How does an antibody grip a surface where greasy side chains alternate with amides, charges and exposed backbone? Burying the greasy parts is favorable, but each polar group that gives up its water needs a new partner. That is the problem posed by our target, a bacterial VOC domain-containing protein.

Here is the target: MSTPVISGDGIFSHIFIGAADLQKSVAFYDAALGALGIKNLGPFNNGWVLFGREKPAFIIARPGNGEAPSSNGVTIGFAAATPAEVDAFHAAGLAAGGIDEGQPGARGHLPGAYAAYLRDPAGNKVCSYTFV

And here is the starting antibody Fv: VH: QVQLQQSDAELVKPGASVKISCKASGYIYDGIEMHWVKQKPEQGLEWIGYIILSNDNTKYNEKFKGKATLTADKSSSTAYMQLNSLTSEDSAVYFCKMTGLGYWGQGTTLTVSS VL: DIVMTQSQKFMSTSLGNRVSVTCKASQNVKGGLAWFQQKPGQSPKTLIYSADVRNSGVPDRFTGSGSGTDFTLTINNVQSEDLAEYFCQQSYSDTHTFGGGTKLEIK

Co-folded model of the target and the binder:
Amino acid sequence: MSTPVISGDGIFSHIFIGAADLQKSVAFYDAALGALGIKNLGPFNNGWVLFGREKPAFIIARPGNGEAPSSNGVTIGFAAATPAEVDAFHAAGLAAGGIDEGQPGARGHLPGAYAAYLRDPAGNKVCSYTFV
Amino acid sequence: QVQLQQSDAELVKPGASVKISCKASGYIYDGIEMHWVKQKPEQGLEWIGYIILSNDNTKYNEKFKGKATLTADKSSSTAYMQLNSLTSEDSAVYFCKMTGLGYWGQGTTLTVSS
Amino acid sequence: DIVMTQSQKFMSTSLGNRVSVTCKASQNVKGGLAWFQQKPGQSPKTLIYSADVRNSGVPDRFTGSGSGTDFTLTINNVQSEDLAEYFCQQSYSDTHTFGGGTKLEIK
Repeated sequence: MSTPVISGDGIFSHIFIGAADLQKSVAFYDAALGALGIKNLGPFNNGWVLFGREKPAFIIARPGNGEAPSSNGVTIGFAAATPAEVDAFHAAGLAAGGIDEGQPGARGHLPGAYAAYLRDPAGNKVCSYTFV
Repeated sequence: QVQLQQSDAELVKPGASVKISCKASGYIYDGIEMHWVKQKPEQGLEWIGYIILSNDNTKYNEKFKGKATLTADKSSSTAYMQLNSLTSEDSAVYFCKMTGLGYWGQGTTLTVSS
Repeated sequence: DIVMTQSQKFMSTSLGNRVSVTCKASQNVKGGLAWFQQKPGQSPKTLIYSADVRNSGVPDRFTGSGSGTDFTLTINNVQSEDLAEYFCQQSYSDTHTFGGGTKLEIK
């Protein structure tokens, strides 16, 4: 039995990230998160774009202060049900303008984890993982 | 993906009330707003207000307070708009519209005629 | 209320041309701006949301641009099916307001 190192706990109500080019970021997340069953829920108020499964939980917007987005040192992980979903997340994100930050596969310091990493069009680091 | 189906056209007398329905089918996320919009012939679109289907919270355009009452039935994913004390100025096509993906109902024509 | 102004009520063009429909807000609405297309006898259809994001299924010849108070819908390579009225709408404030509309006619 693998011991999970990182697992969901429900402590976030939502995650909010910045986009430099909103159209490109939306296209990237439509593809990458769509592979995980996470849907584009459309706009909200001042041009936020909402994503979620059952509830809005992940938000993309232009930074409110008009500056370029910055998230150095942040990694946002999206839960996947299977290694196949992790593979699809990575492939779909690459095809939609993402940059590879870690091929799908096991992670040596995270027993039982199967994960993949991408940079979105604004340079935000994201990953998807599941436990096998 | 989401479809909005509105009730049939209504012909009513001045002073009456009418209740227009808007049934959503397909995926609806928690917290989504159902908006209502009025369009008179040869005129623009006028926002009436919204209701949040999950908790019945409402917001009204001040112009329509007292004229319109928005309600919802969560179990059937149906929103309702009741228009009271009808006059010829209320004759219009009324649309429901969900936020998010921007889906619109087909419209319900209301004719107030003596 | 935030007033949305579409200064051109009517526009005429020819097939294949490029047209721009403008929308000006009385206050800064940031990116809370959508564009709708309403063809004769039909309900409105969302073309652009969040100022410049195309809705699913909308051809890439439709583009949205602008921010703050000045917004533009550009239609490249105008087709016969683009005969419609075009509305902007702000959702930045709690009272959502619409522009007066721009009717596009094709010569």

Every structure and effect I describe is computed, with each verdict coming from a prediction of the interface and none from an experiment. Antibody residues carry HC or LC, for heavy or light chain, and are numbered sequentially along each chain; unlabelled residues are the target's. Each mutant is compared with the parent, the best design so far.

At the outset, HC CDR1 lies against Lys39, Leu41 and the loop from Arg53 to Pro56. LC CDR2 meets the helix bearing Leu22, Gln23 and Val26, while LC CDR3 reaches Asn45 and Asn46.

We begin with serine in place of HC Ile28, tyrosine in place of HC Ile32, asparagine in place of HC Leu101 and tyrosine in place of LC Asp52. The predicted effect is positive, and this becomes the parent. LC Asp52 formed a salt bridge with Arg62; the tyrosine hydrogen-bonds to that arginine and packs against both it and Leu22, plausibly suiting a spot that is part charged, part greasy. The new HC residues make glancing contact at most, but we cannot apportion credit.

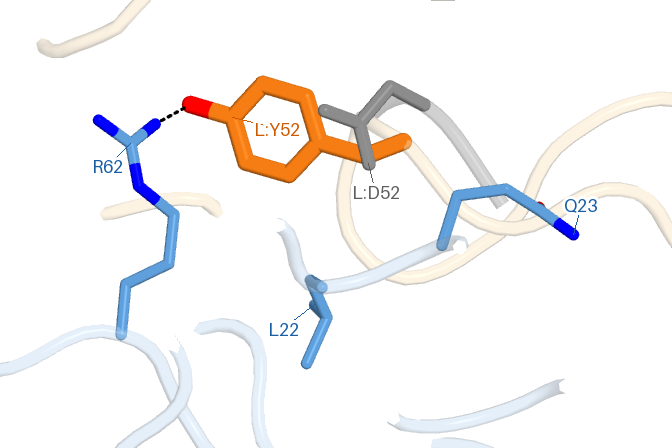
Tyrosine in place of LC Asp52 near Leu22, Gln23 and Arg62, with the old side chain gray, the new one orange and the target's residues blue. The close-ups each come from a single predicted structure, whose polar contacts are dashed; only those that persist from model to model count as bonds in the text.

Now take isoleucine in place of HC Gly100, tryptophan in place of LC Tyr49 and tyrosine in place of LC Arg54. This mutant is far inferior by the score, and the model cannot place it reliably. In the parent, LC Tyr49, a framework residue, hydrogen-bonds to Asn40 and rests on Gly42, Pro43 and Val49. HC Gly100 skims the same strand, and LC Arg54 lies against Gln23. Added bulk may crowd these places.

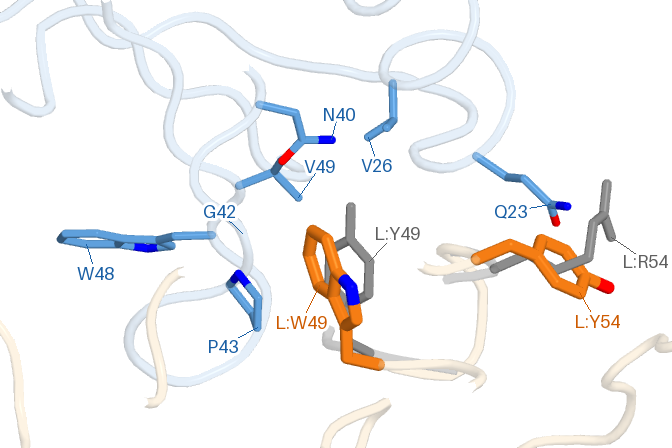
Tryptophan in place of LC Tyr49 and tyrosine in place of LC Arg54, with Gln23, Asn40, Pro43 and Val49.

Serine in place of HC Asn101, leucine in place of LC Ser50 and glutamine in place of LC Tyr52 are together expected to hurt badly. No trustworthy complex emerges. Leucine lacks a hydroxyl for the backbone around Gly47 and Trp48, and glutamine offers no ring to Leu22 and Arg62; either could matter.

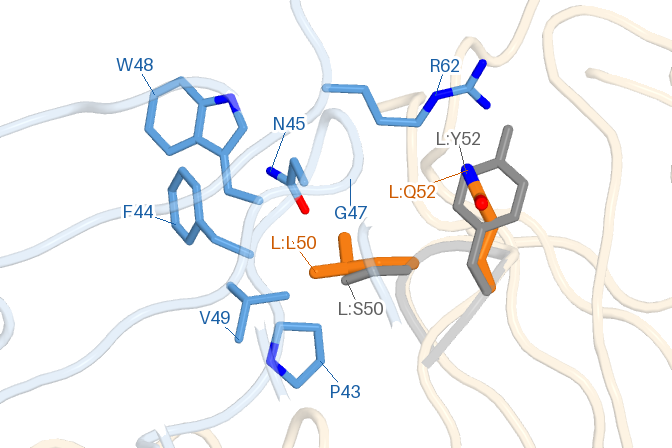
Leucine in place of LC Ser50 and glutamine in place of LC Tyr52, overlaid on the parent's pose near Gly47, Trp48 and Arg62.

With arginine in place of HC Ser28, tryptophan in place of HC Tyr29, histidine in place of LC Tyr49 and tyrosine in place of LC Arg54, the predicted effect is strongly negative. The binding mode is uncertain. The arginine would add positive charge near Lys39, the tryptophan enlarges the ring on Lys55 and Pro56, and histidine may fall short of Asn40.

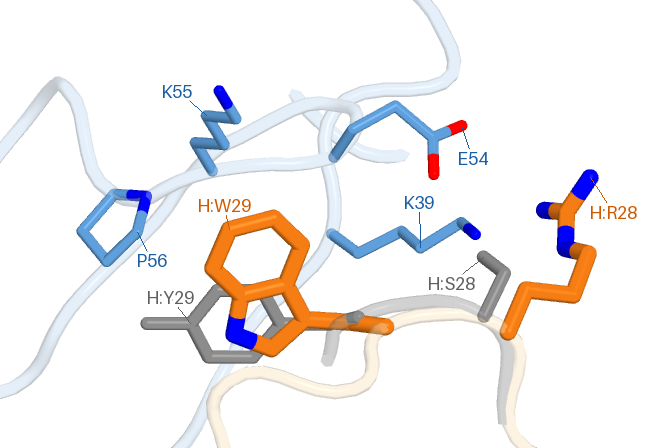
Arginine in place of HC Ser28 and tryptophan in place of HC Tyr29, overlaid on the parent's pose near Lys39, Glu54, Lys55 and Pro56.

Next come isoleucine in place of HC Thr99, glutamate in place of LC Lys30 and arginine in place of LC His96. The combination is predicted to be helpful, so we carry it forward. LC Lys30 only grazed Asn46 and Gly47, whereas the glutamate hydrogen-bonds to Asn46. LC His96 had no steady partner, whereas the arginine hydrogen-bonds to Asn45. Amides both donate and accept, so either charge can suit them. The isoleucine just brushes Pro43, and new backbone bonds form at the asparagine pair.

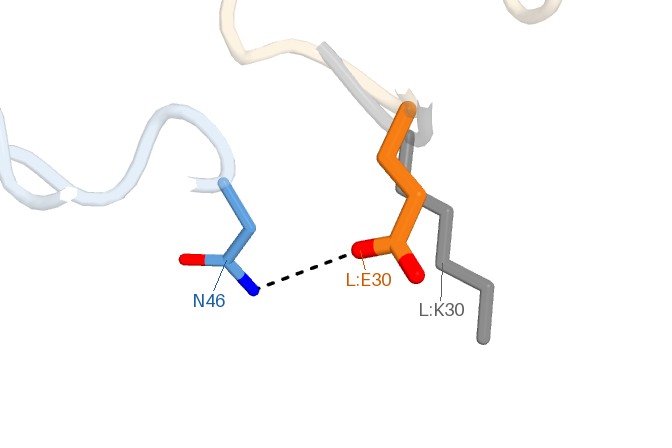
Glutamate in place of LC Lys30, beside Asn46.

What about tyrosine in place of LC Glu30, alone? It is inferior by the score. The bond to Asn46 disappears, the ring finds no lasting contact, and the antibody sits differently. The carboxylate seems to help position this loop.

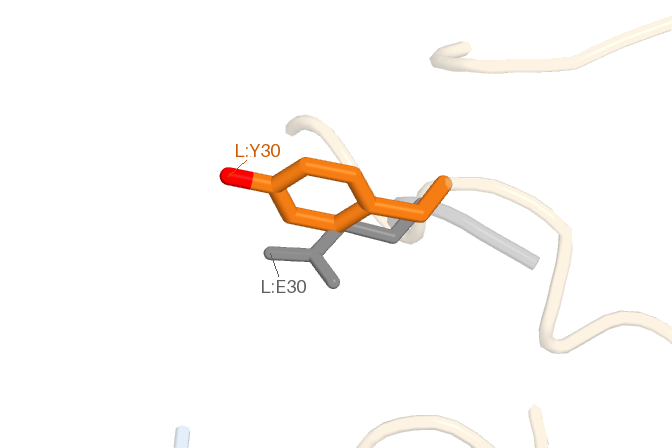
Tyrosine in place of LC Glu30, with the parent overlaid on the mutant's pose and no target residue close enough to draw.

Lysine in place of LC Tyr49, lysine in place of LC Ser50 and glycine in place of LC Tyr52 are predicted to be very harmful. The model settles on no clear arrangement. Rings that covered Pro43, Val49 and Leu22 are gone, and the lysines would probably be costly to bury.

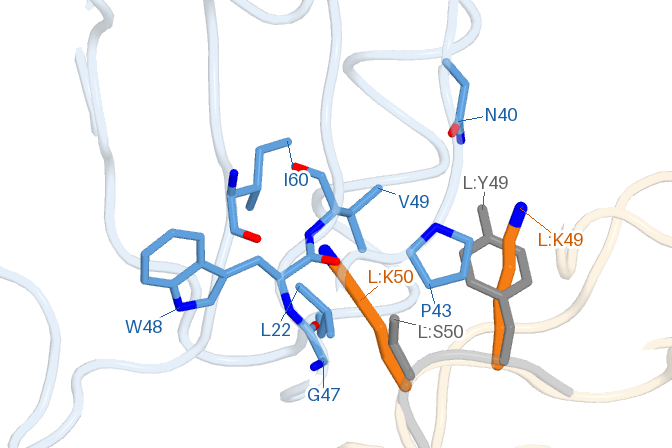
Lysines in place of LC Tyr49 and LC Ser50, overlaid on the parent's pose near Asn40, Pro43, Gly47 and Val49.

Consider isoleucine in place of HC Tyr29, leucine in place of HC Gly100 and phenylalanine in place of LC Tyr49. The result is much inferior by the score, with no dependable placement. We have removed a ring from Pro56, added bulk beside the strand from Asn40 to Pro43, and deleted a hydroxyl near Asn40. Any of these might be responsible.

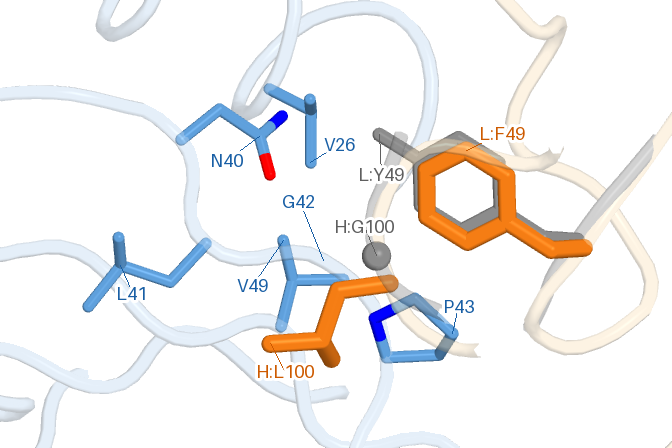
Leucine in place of HC Gly100 and phenylalanine in place of LC Tyr49, overlaid on the parent's pose near Asn40, Leu41, Gly42 and Pro43.

Asparagine in place of LC Ser93 is expected to help, and gives us a new parent. The serine had no steady contact, and the asparagine merely brushes Asn45. Elsewhere, HC Ser28 gains a bond to the Glu54 backbone, HC Ile99 packs against Phe44, and HC Gly100 pairs backbone to backbone with Pro43, although some contacts at Leu41, Asn45 and Asn46 lapse. I infer an indirect effect on how the antibody sits.

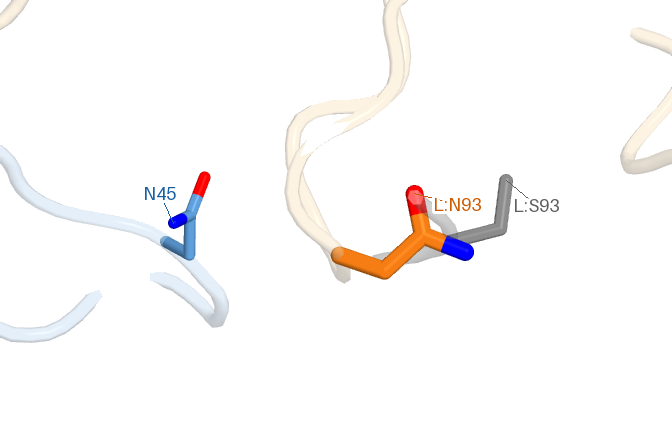
Asparagine in place of LC Ser93 near Asn45, with the parent overlaid on the mutant's pose.

For phenylalanine in place of HC Tyr29, leucine in place of HC Ile99 and phenylalanine in place of LC Tyr92, the predicted effect is about neutral, and we keep the parent. The rings still pack against Lys55, Pro56 and Asn46, and leucine still covers Phe44, though HC Ser28 loses its bond to Glu54. These hydroxyls appear dispensable.

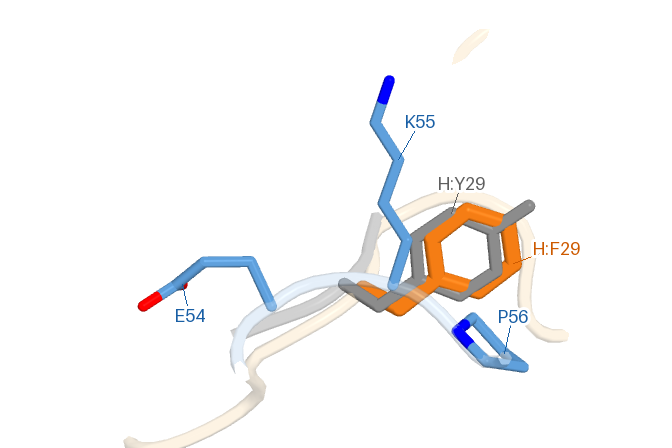
Phenylalanine in place of HC Tyr29, beside Glu54, Lys55 and Pro56.

Threonine in place of LC Asn93 is expected to hurt a great deal. The light touch on Asn45 goes, as do the bonds from HC Ser28 to Glu54 and from HC Asn101 to the backbone of Asn40 and Leu41. Local contacts hardly explain so large an effect; perhaps asparagine supports a loop shape that serine and threonine favor less.

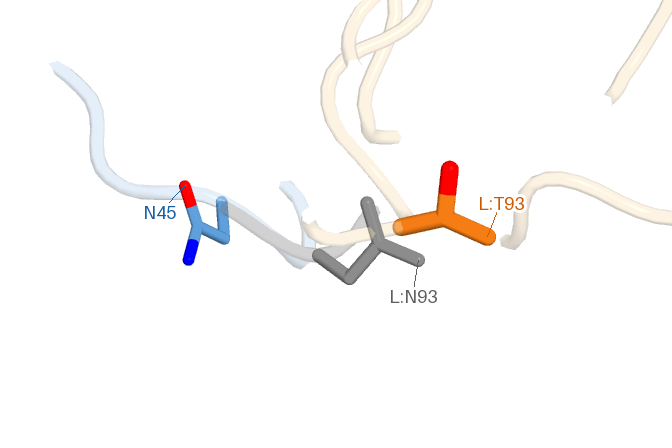
Threonine in place of LC Asn93, near Asn45.

Now we have leucine in place of HC Ser28, glycine in place of HC Tyr32, asparagine in place of LC Ser50 and aspartate in place of LC Arg96. The predicted effect is sharply negative, leaving the complex ill defined. The original residues engaged Glu54, Pro56, Gly47 and Asn45, respectively, so the damage may be shared.

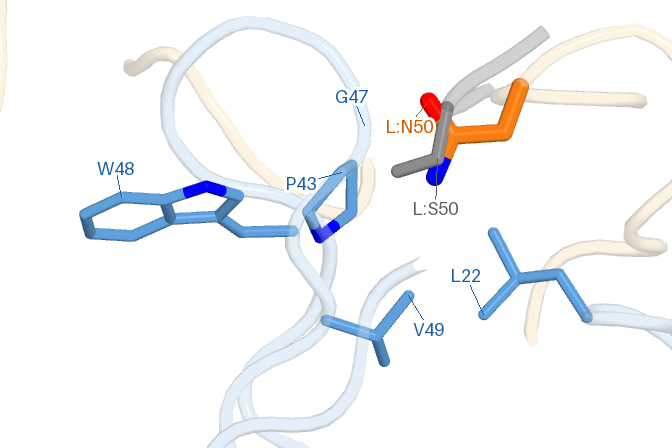
Asparagine in place of LC Ser50, among Leu22, Pro43, Gly47, Trp48 and Val49.

Serine in place of LC Glu30, phenylalanine in place of LC Tyr92 and phenylalanine in place of LC Asp94 prove far inferior by the score. There is no reliable structure to inspect. The LC Tyr92 mutation was tolerated earlier, so I suspect the lost carboxylate at Asn46 or the new ring near Asn45.

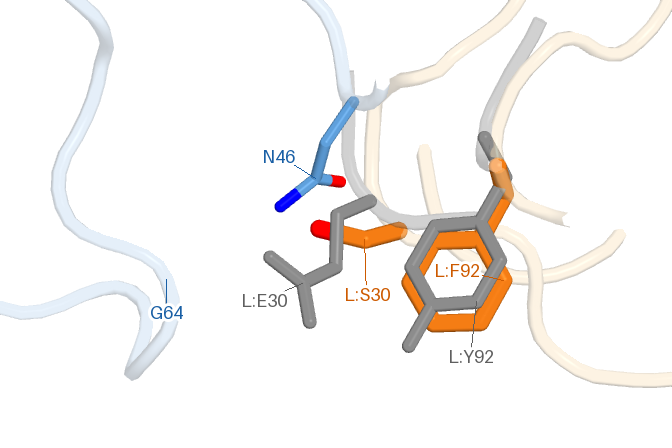
Serine in place of LC Glu30 and phenylalanine in place of LC Tyr92, overlaid on the parent's pose near Asn46 and Gly64.

Take phenylalanine in place of HC Gly100, asparagine in place of LC Ser50, proline in place of LC Ser91 and lysine in place of LC Asp94. This set is predicted to be severely harmful, and its orientation is unresolved. The first three original residues hydrogen-bond to target backbone at Pro43, Gly47 and Asn46. Larger side chains or a rigid proline may prevent that close approach.

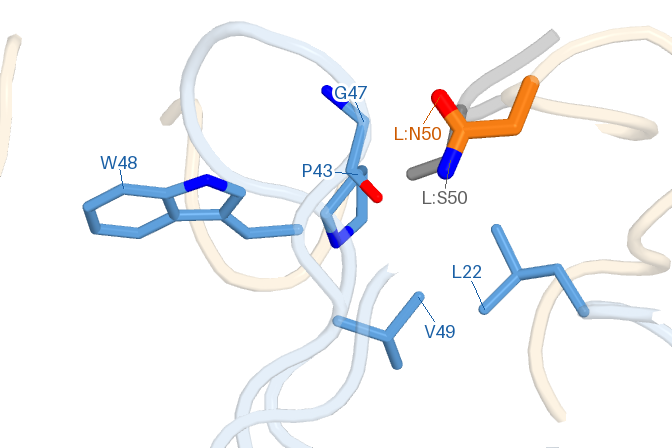
Asparagine in place of LC Ser50, shown with Pro43, Gly47, Trp48 and Val49.

Glycine in place of LC Val53, proline in place of LC Tyr92 and phenylalanine in place of LC Arg96 are expected to hurt substantially. The model finds no convincing fit. Glycine cannot cover Leu22 and Val26 as valine did, proline constrains the backbone that paired with Asn46, and phenylalanine has no donor for Asn45.

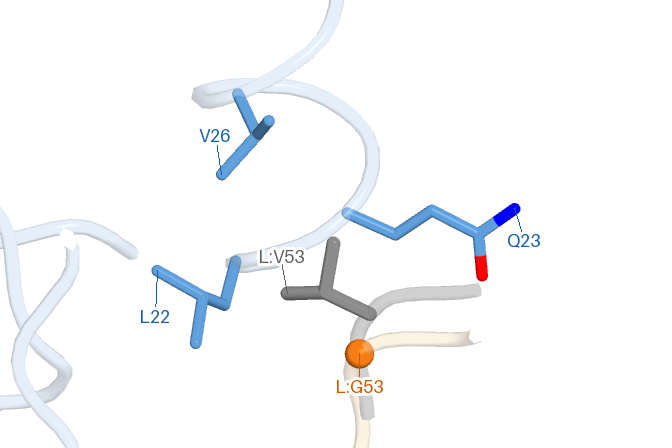
Glycine in place of LC Val53, facing Leu22, Gln23 and Val26.

And phenylalanine in place of LC Tyr49, by itself? The predicted effect is strongly negative, with no assured binding mode. The ring that lay on Pro43 and Val49 remains and only the hydroxyl is removed, which points to the hydrogen bond with Asn40. That loss could also account for the other mutants at this position.

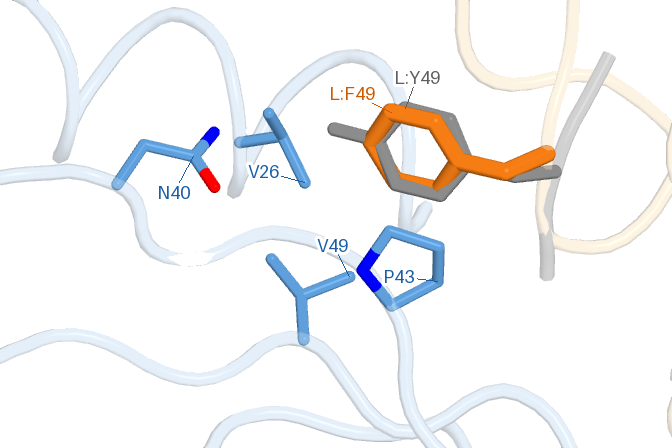
Phenylalanine in place of LC Tyr49, with Val26, Asn40, Pro43 and Val49.

The best design is therefore the mutant that introduced LC Asn93. It also carries HC Ser28, Tyr32, Ile99 and Asn101, and LC Glu30, Tyr52 and Arg96. It is far superior to the start by the score, although its predicted interface is only moderately confident.

Here is its sequence: VH: QVQLQQSDAELVKPGASVKISCKASGYSYDGYEMHWVKQKPEQGLEWIGYIILSNDNTKYNEKFKGKATLTADKSSSTAYMQLNSLTSEDSAVYFCKMIGNGYWGQGTTLTVSS VL: DIVMTQSQKFMSTSLGNRVSVTCKASQNVEGGLAWFQQKPGQSPKTLIYSAYVRNSGVPDRFTGSGSGTDFTLTINNVQSEDLAEYFCQQSYNDTRTFGGGTKLEIK

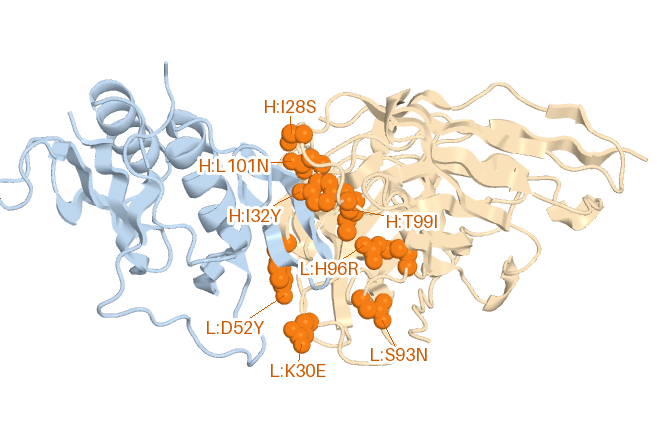
The whole final complex, with the target pale blue, the antibody pale orange and side chains that differ from the start as orange spheres.

So what does this target want? The predictions favor tyrosine at LC 49, hydroxyl included, for Asn40; glutamate at LC 30 for Asn46; and asparagine at LC 93, apparently acting indirectly. Single mutations support those choices.

With less certainty, they favor arginine at LC 96 for Asn45, tyrosine at LC 52 between Leu22 and Arg62, and valine at LC 53 against the helix. Near target backbone, they favor compact residues: HC Ser28, HC Gly100, HC Asn101 and LC Ser50. HC 29 and LC 92 accept either tyrosine or phenylalanine, and HC 99 either isoleucine or leucine against Phe44.

They argue against threonine at LC 93, against removing the polar partners of the target's asparagines and, judging from combined mutations, against bulk at HC 100 or LC 50 and proline in LC CDR3.